A tryptophan lies just ahead of the two active-site cysteines of thioredoxin, presenting its broad indole ring at the protein surface. The target here is an archaeal thioredoxin, and the binder is an antibody Fv made of heavy and light variable domains.

Target sequence: MAENVIVIEPGALNSVKDQNPNLVVDCWAAWCGPCRMLSPTIERLADDYVGKVAVAKMNVDENQAEVQRFKIMAIPTILFFKDGQLVDQMVGVAPKEEIEERMRKHY

Starting design: VH: EVQLLESGGGLVQPGGSLRLSCAASGFTFSSHGMSWVRQAPGKGLEWVSAIRGSDGITYYADSVKGRFTISRDNSKNTLYLQMNSLRAEDTAVYYCVKFSGSGGYVIEFVMDSWGRGTTVTVSS VL: QSVLTQPPSVSEAPGQRVTIACSGSSSNSGIAGISWYQQLPGKAPTLLIYYDFFRASGVSDRFSGSKSGTSASLAISGLQSEDEADYYCAALDVSRQSFVFGGGTKVTVL

A model of the two together, with the target as the first chain:
């Protein structure tokens, strides 16, 4: 069990992003094979950055309004929020080091 | 056993119109984004247009905006491309393409199945 | 202009390894998820590699993909005559809400 990964319940993205000054969100779906490959990396990031960067997962099938709001065209997509504002995104599977470089850029 | 069968190609004069169809089977059509990709004779692949699953949001390459319209009929498992104001540079084989994702509102950007294509020739 | 650049052709002897570069201006945050397509002469394209390095079902492990920064590569090891084809990279451009193909690379087996 990934204890440090926030599971975003339907409709909860706004409260999560507003409560966490540095937030990384993994946008996924059950039918998405590459999303499964990214999941262990997301879990390691959550563990490594506990207390510094909140790491969350958001199921796109359960959060369709947010998919349209943030114009998510493809998954996996990693959204980077700073102080409640979207500041960056990455589309596709990426190695942990590449995600960390983006985190250093904004956090 | 995904099958994508294009039709409606042919010879047309510049300024004319043509409607392409793509009959789809072997997957839940309404759950997948679809696309048209074309290839001019002796040239590479050029993305033309895409349409999302059940919400039907559309995307177009700059070269065809305002002239081409992608649409789908989920009750008939059919993808369409209405091509108006055709130009010589629209001459190509047009491929029907399926995206791999099944989310309806999200397109996994992997084009995992391609039809055989239908040929459009725009010539005087 | 074109986001993805490929060499127009590469050649190598049977049994050897060939690599095909796909160079992009992916400094934009929206260019990601390189896929590779094989087009045999007279045929429709078929998916080979997706999300930079995952092989599509049924694709030989002689084909591999990699990515470094703004560049991706397709490698074909143990080159065979049936590998003579055109190869295209493709990516999603999220900022322009579009899909882009590279110009294509013709592989010739000497």
């Amino acid at each position: 069990m990934a204890e440090n990964v926030i599971v975003i319940e339907p409709g909860a993205l706004n409260s999560v992003k507003d409560q966490n000054p540095n937030l990384v969100v993994d946008c996924w779906a059950a039918w998405c094979g590459p999303c499964r490959m990214l999941s262990p990396t997301i879990e390691r990031l959550a563990d490594d950055y506990v207390g510094k960067v909140a790491v969350a997962k958001m199921n796109v099938d359960e959060n369709q309004a947010e998919v349209q709001r943030f114009k998510i065209m493809a998954i996996p997509t990693i959204l980077f929020f700073k102080d409640g504002q979207l500041v960056d995104q990455m589309v596709g599977v990426a190695p942990k080091e590449e995600i960390e470089e983006r985190m250093r850029k904004h956090y | 056993e995904v099958q994508l069968l294009e039709s409606g190609g042919g010879l047309v004069q510049p300024g004319g119109s043509l409607r392409l169809s793509c009959a789809a089977s072997g997957f839940t059509f309404s759950s997948h984004g679809m696309s048209w990709v074309r290839q001019a004779p002796g040239k590479g692949l050029e993305w033309v247009s895409a349409i999302r699953g059940s919400d039907g949001i559309t995307y177009y390459a700059d070269s065809v905006k305002g002239r081409f319209t992608i649409s789908r009929d989920n009750s008939k498992n059919t993808l369409y491309l209405q091509m108006n104001s055709l130009r010589a540079e629209d001459t190509a084989v047009y491929y029907c393409v399926k995206f791999s994702g099944s989310g309806g509102y999200v397109i996994e950007f992997v084009m995992d199945s391609w039809g055989r294509g239908t040929t459009v020739t725009v010539s005087s | 202009q074109s986001v993805l650049t490929q060499p127009p052709s590469v050649s190598e002897a049977p049994g050897q390894r060939v690599t095909i570069a796909c160079s992009g201006s992916s400094s934009n945050s929206g260019i990601a998820g390189i896929s590779w397509y094989q087009q045999l002469p007279g045929k429709a394209p078929t998916l080979l590699i997706y999300y930079d390095f995952f092989r599509a079902s049924g694709v030989s492990d002689r084909f591999s993909g990699s990515k470094s920064g703004t560049s991706a590569s397709l490698a074909i090891s143990g080159l065979q005559s049936e590998d003579e084809a055109d190869y295209y990279c493709a990516a999603l451009d999220v900022s322009r809400q579009s899909f882009v193909f590279g110009g294509g690379t013709k592989v010739t087996v000497l």

The structures and the effect of each sequence change are inferred from computation, not measured. Numbering runs sequentially along each chain, without a standard antibody scheme. Binder residues are marked heavy or light, and all others belong to the target.

In the starting model, heavy Tyr59 and light Leu92, Gln97 and Phe99 gather around target Met73, whose backbone is hydrogen-bonded to that of heavy Ile107. The CDR-H3 loop also reaches target Gln64, Ala74, Ile75 and Val91, while CDR-L2 covers Pro34, Met37 and Pro76. Each trial modifies the incumbent, the best design so far, and is judged against it.

## Trial 1: light position 51

With light Tyr51Phe, predicted binding weakens. This CDR-L2 tyrosine rests against target Pro34 and Pro76 and forms a hydrogen bond to the Ile75 backbone. Phenylalanine keeps the ring but lacks the hydroxyl, and the variant cannot be placed reliably on the target. The hydrogen bond probably helps anchor the starting design, which remains the incumbent.

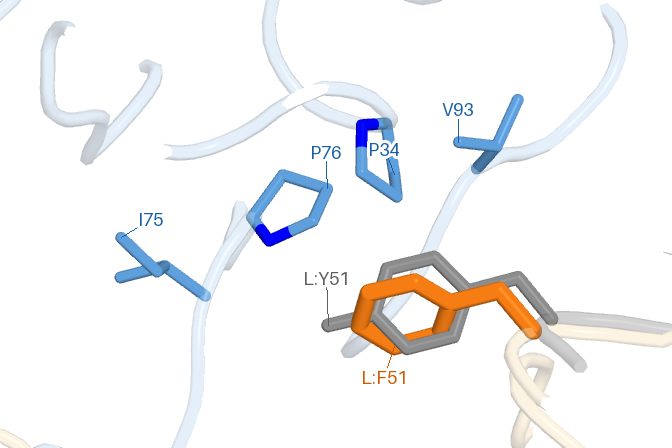
Light Tyr51Phe, with the old side chain in gray, the new one in orange, and target Pro34, Ile75, Pro76 and Val93 in blue. Throughout, dashed lines are the polar contacts of just the one model drawn; the text goes by what most predictions agree on, which may be fewer bonds.

## Trial 2: heavy positions 55, 105 and 106, light position 99

If the binder takes on heavy Asp55Gly + heavy Tyr105Val + heavy Val106Lys + light Phe99His, its engagement with the target is expected to be severely impaired. In the incumbent, heavy Asp55 grazes target Gln68, heavy Tyr105 lies against Gln64, heavy Val106 meets Ile75, and light Phe99 meets Met73. The variant yields no trustworthy bound structure. A charged lysine beside nonpolar Ile75 is a plausible liability, but the four substitutions cannot be separated, and none is kept.

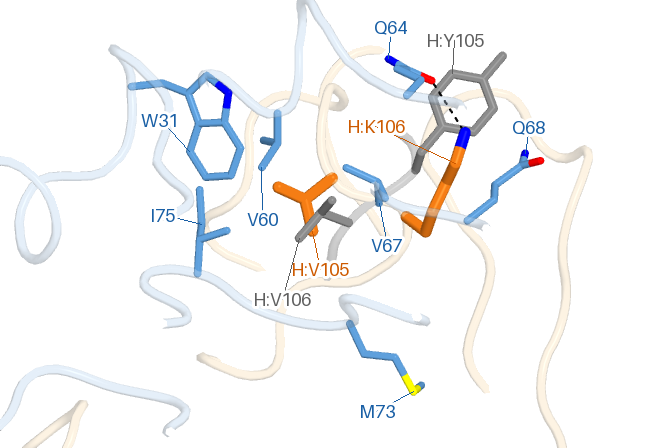
Heavy Tyr105Val + heavy Val106Lys among target residues including Gln64, Val67, Met73 and Ile75.

## Trial 3: heavy position 105, light position 51

Predicted affinity after heavy Tyr105Glu + light Tyr51Phe stands below that of the incumbent. The pair removes both the ring that lies against target Gln64 and the hydroxyl that bonds to Ile75. The resulting placement is too uncertain to reveal new contacts. Since the light substitution is unfavorable alone, this trial says little about the glutamate, and the starting design stays.

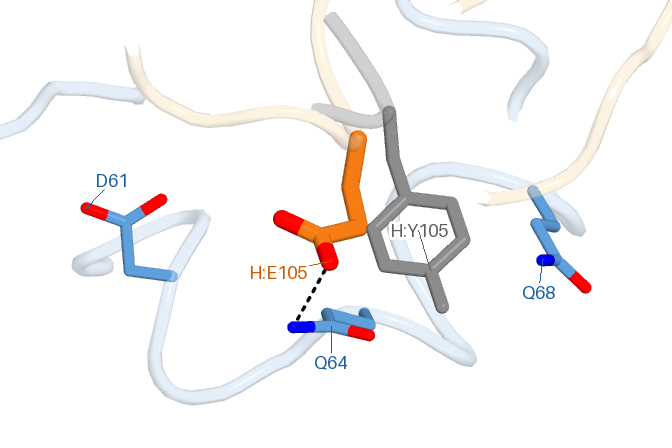
Heavy Tyr105Glu with target Asp61, Gln64 and Gln68.

## Trial 4: heavy position 108, light position 51

With heavy Glu108Gln + light Tyr51Phe, modelled binding improves. Heavy Glu108, in CDR-H3, only skims the active-site region and target Ala74 and Ile75. The glutamine settles against Trp31 and Ile75 and hydrogen-bonds to the Ile75 backbone. Light Phe51 gives up its predecessor's bond to that backbone but lies against Pro34, Ile75 and Pro76, while light Phe99 loses contact with Met73.

Comparison with trial 1 shows that the glutamine makes the difference. Its neutral amide can donate a hydrogen bond and is cheaper to bury than a carboxylate, so it plausibly takes over the hydroxyl's role. Both substitutions enter the incumbent.

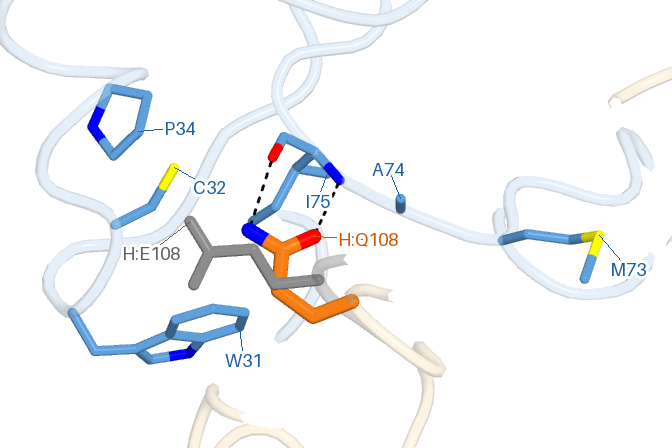
Heavy Glu108Gln with target Trp31, Cys32, Pro34 and Met73 through Ile75.

## Trial 5: heavy position 102, light position 28

If the binder adopts heavy Ser102Val + light Asn28Glu, its engagement is predicted to be impaired. Valine turns the serine's glancing contact with target Trp31 into real packing. In CDR-L1, light Asn28 brushes target Arg102, but glutamate finds no stable partner despite its complementary charge. These contacts do not readily explain the decline, and both substitutions are dropped.

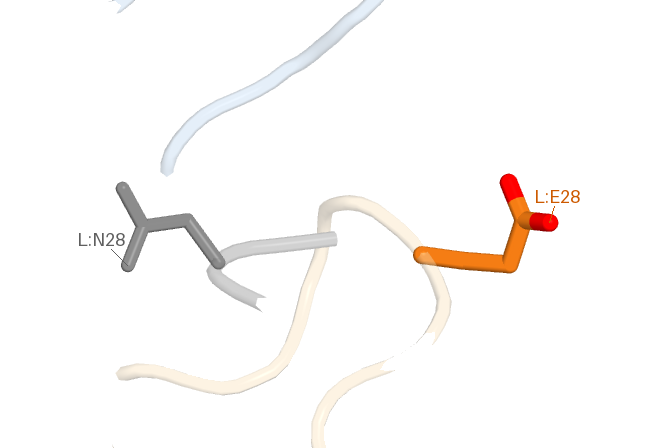
Light Asn28Glu, with the old binder overlaid on the new pose and no target residue near enough to draw.

## Trial 6: heavy position 105

Computed affinity after heavy Tyr105Glu stands far below that of the incumbent. Now tested alone, the substitution removes the aromatic surface that meets target Gln64, and no dependable complex emerges. A carboxylate probably suits this helical patch poorly, since it is costly to strip of water and may be repelled by nearby Asp61. The incumbent is unchanged.

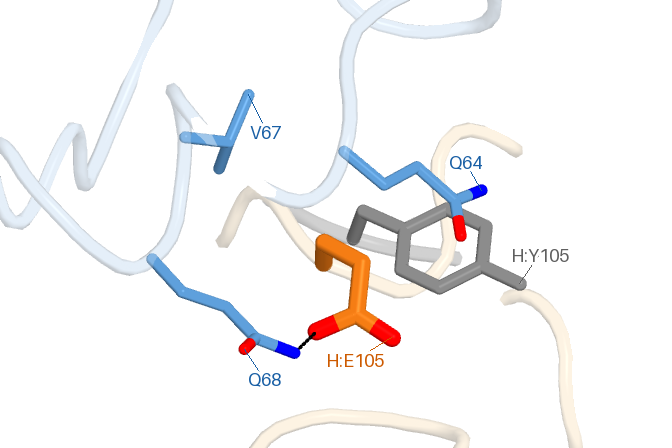
Heavy Tyr105Glu with target Gln64, Val67 and Gln68.

## Trial 7: heavy positions 102 and 103, light positions 51 and 97

With heavy Ser102Ala + heavy Gly103Leu + light Phe51Met + light Gln97Glu, predicted binding weakens sharply. Both original heavy residues sit at the fringe of target Trp31, light Phe51 covers Pro34, Ile75 and Pro76, and light Gln97 lies against Met73. The variant has no reliable placement. Crowding at the glycine, loss of a flat ring against the prolines, or a new charge beside methionine could each contribute. All four substitutions are discarded.

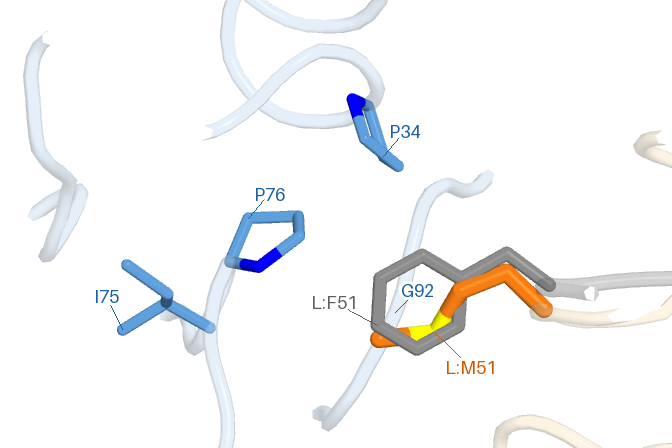
Light Phe51Met with target Pro34, Ile75, Pro76 and Gly92.

## Trial 8: light position 33

If the binder takes on light Gly33Val, its engagement is expected to be greatly enhanced. This CDR-L1 glycine has no lasting target contact, whereas valine reaches Val91 on a target strand. Elsewhere, light Phe51 gains contact with Gly92, and heavy Arg52 hydrogen-bonds to the Ile72 backbone. The branched, nonpolar side chain probably fills a vacant space and may also steady the loop. The substitution is carried forward.

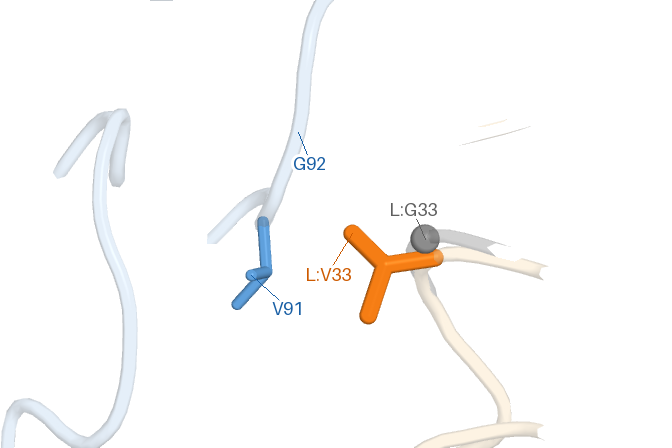
Light Gly33Val with target Val91 and Gly92.

## Trial 9: heavy positions 57, 102 and 105, light position 32

Predicted affinity after heavy Ile57Tyr + heavy Ser102Glu + heavy Tyr105Met + light Ala32Leu stands above that of the incumbent. The flexible methionine keeps the tyrosine's contact with target Gln64 and extends along the helix to Val67 and Gln68. Heavy Glu102 leans on Trp31, which serine only grazes, and light Leu32 maintains contact with Val91. Heavy Tyr57 gives up the isoleucine's contact with Gln68.

Other residues adjust. Heavy Val106 leaves target Met73 and gains Val60, Val67 and Ala74, while heavy Arg52 and heavy Ile107 lose their hydrogen bonds to the target backbone. Broader nonpolar packing may outweigh these losses, although no single substitution can take the credit. All four join the incumbent.

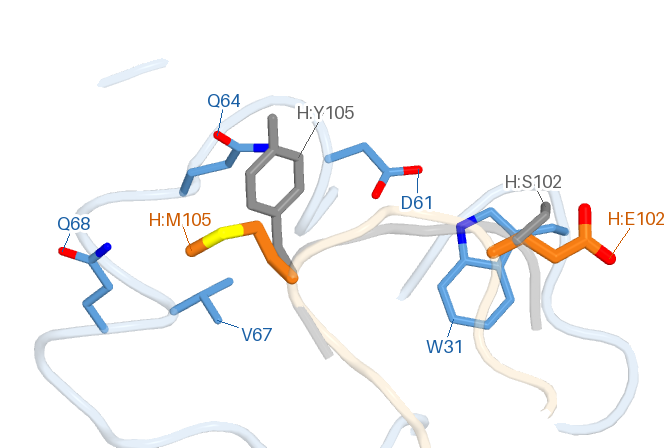
Heavy Tyr105Met + heavy Ser102Glu with target Trp31, Asp61, Gln64, Val67 and Gln68.

## Trial 10: heavy position 103

With heavy Gly103Arg, modelled binding weakens greatly. Glycine lightly touches target Trp31 and Asp61; arginine lies against Trp31 but forms no salt bridge to Asp61. Heavy Val106 loses Trp31, and heavy Gln108 loses both its contact with Ala74 and its backbone hydrogen bond to Met73, although heavy Ile107 regains one. The large side chain appears to disturb a loop shape that glycine permits, and it is not retained.

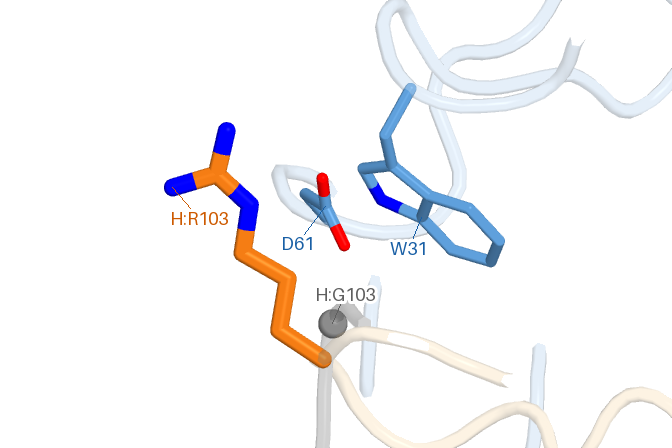
Heavy Gly103Arg with target Trp31 and Asp61.

## Trial 11: heavy positions 101 and 102

If the binder acquires heavy Gly101Ile + heavy Glu102Ala, its engagement is predicted to be strongly impaired. Isoleucine presses on target Trp31 where glycine scarcely reaches it, but alanine surrenders most of the glutamate's contact with the same residue. Heavy Val106 also loses Val67. The cost may come from replacing a flexible glycine, shortening its neighbor, or both. The incumbent stands.

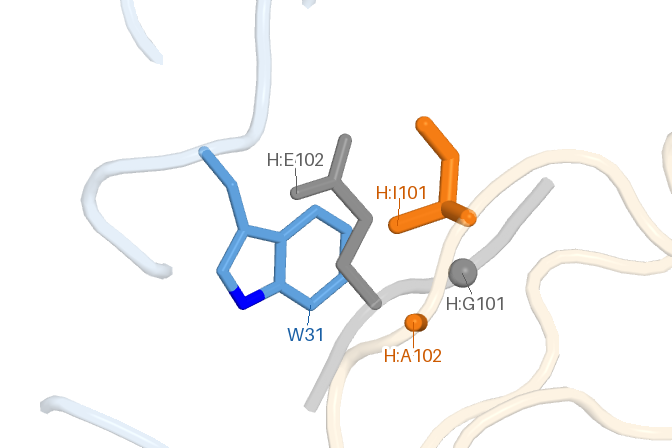
Heavy Gly101Ile + heavy Glu102Ala with target Trp31.

## Trial 12: heavy position 59, light position 53

Computed affinity after heavy Tyr59Pro + light Phe53Tyr falls far below that of the incumbent. Proline loses the CDR-H2 tyrosine's contact with target Met73 and may distort the local backbone. Light Phe53 covers Met37 and Val93, whereas the more polar tyrosine merely brushes Val93. Heavy Val106 again loses Val67. New light-chain contacts with Met90 and Val91 and a restored backbone bond from heavy Ile107 to Met73 apparently cannot compensate. Either substitution could be responsible, and neither is kept.

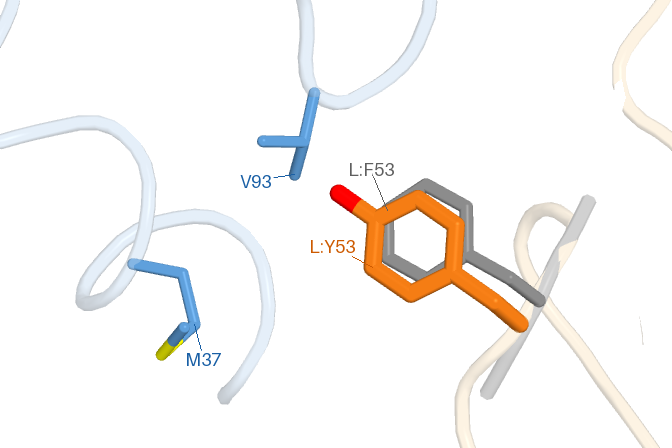
Light Phe53Tyr with target Met37 and Val93.

## Trial 13: heavy position 55

With heavy Asp55Ser, predicted binding weakens markedly. In the incumbent, this CDR-H2 aspartate forms a hydrogen bond to target Gln68. The shorter serine hardly reaches that residue, and the other contacts are unchanged. The carboxylate's reach and its strength as a hydrogen-bond acceptor therefore seem important, and aspartate stays.

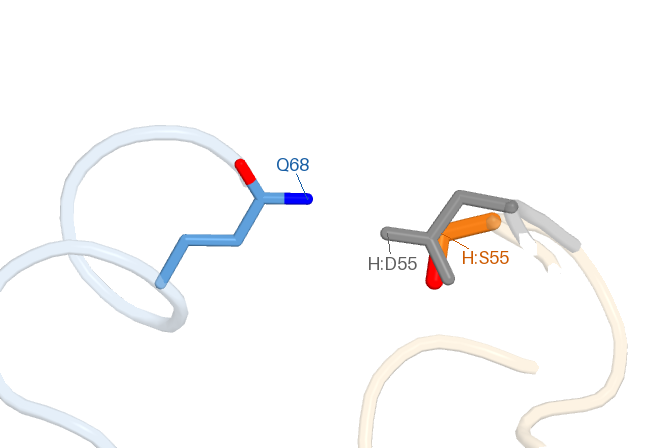
Heavy Asp55Ser with target Gln68.

## Trial 14: heavy position 106

If the binder takes on heavy Val106Leu, its engagement is expected to suffer badly. Valine nestles among target Trp31, Val60, Val67, Ala74 and Ile75. Leucine keeps Trp31 and Ile75 but exchanges the rest for Ile72 and Met73, and heavy Met105 loses Val67. Both side chains are nonpolar, so size and branching probably determine the fit. The incumbent keeps its valine.

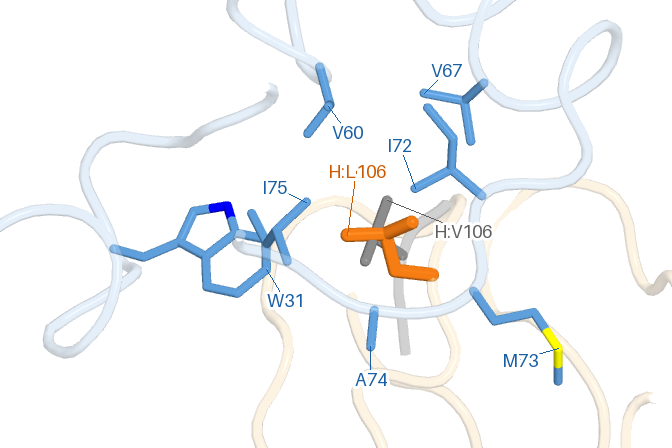
Heavy Val106Leu with target Trp31, Val60, Val67 and Ile72 through Ile75.

## Trial 15: heavy position 105, light positions 32, 51 and 97

Predicted affinity after heavy Met105Ala + light Leu32Gly + light Phe51Tyr + light Gln97Leu stands below that of the incumbent. Alanine retains target Gln64 but loses Val67 and Gln68, and glycine loses Val91. Tyrosine preserves the ring contacts and restores the hydrogen bond to Ile75, while leucine still meets Met73. Heavy Val106 shifts from Val60, Val67 and Ala74 toward Ile72 and Met73, and heavy Ile107 regains its backbone bond. Lost packing plausibly outweighs the recovered hydrogen bonds, though the individual effects are unresolved. None of the four is kept.

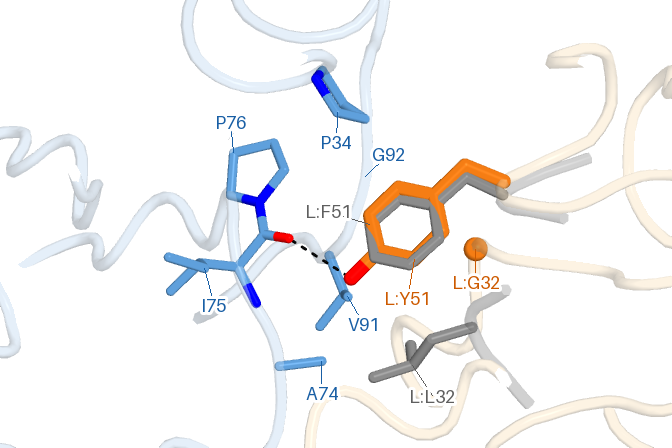
Light Phe51Tyr + light Leu32Gly with target residues including Pro34, Ile75, Pro76 and Val91.

## The resulting design

The best design overall is that of trial 9, which is predicted to bind far better than the start. It carries heavy Ile57Tyr + Ser102Glu + Tyr105Met + Glu108Gln and light Ala32Leu + Gly33Val + Tyr51Phe.

Final design: VH: EVQLLESGGGLVQPGGSLRLSCAASGFTFSSHGMSWVRQAPGKGLEWVSAIRGSDGYTYYADSVKGRFTISRDNSKNTLYLQMNSLRAEDTAVYYCVKFSGEGGMVIQFVMDSWGRGTTVTVSS VL: QSVLTQPPSVSEAPGQRVTIACSGSSSNSGILVISWYQQLPGKAPTLLIYFDFFRASGVSDRFSGSKSGTSASLAISGLQSEDEADYYCAALDVSRQSFVFGGGTKVTVL

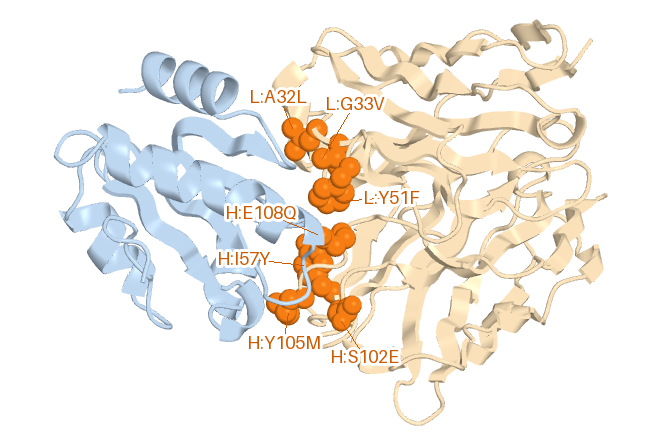
The whole final complex, with the target in pale blue, the binder in pale orange, and side chains that differ from the start as orange spheres.

For this target, the predictions favor closely fitted nonpolar surfaces supported by well-placed hydrogen bonds. The clearest preferences are a neutral amide at heavy 108 for the target's Ile75 backbone, a compact branched side chain at heavy 106 among Trp31, Val60 and Ile75, valine at light 33 against Val91, and an acceptor at heavy 55 long enough to reach Gln68. Evidence from combined substitutions is less direct. It supports a long, uncharged side chain at heavy 105 along the Gln64 helix, enough length at heavy 102 to meet Trp31, and aromatic rings at light 51 over the prolines, light 53 over Met37 and Val93, and heavy 59 against Met73.

The predictions disfavor negative charge at heavy 105 or 108, enlargement of heavy Val106, and bulky replacements for heavy Gly103 and possibly heavy Gly101. An added contact with target Trp31, or a recovered hydrogen bond, does not by itself predict tighter binding, particularly when it comes at the expense of the packing that CDR-H3 already has.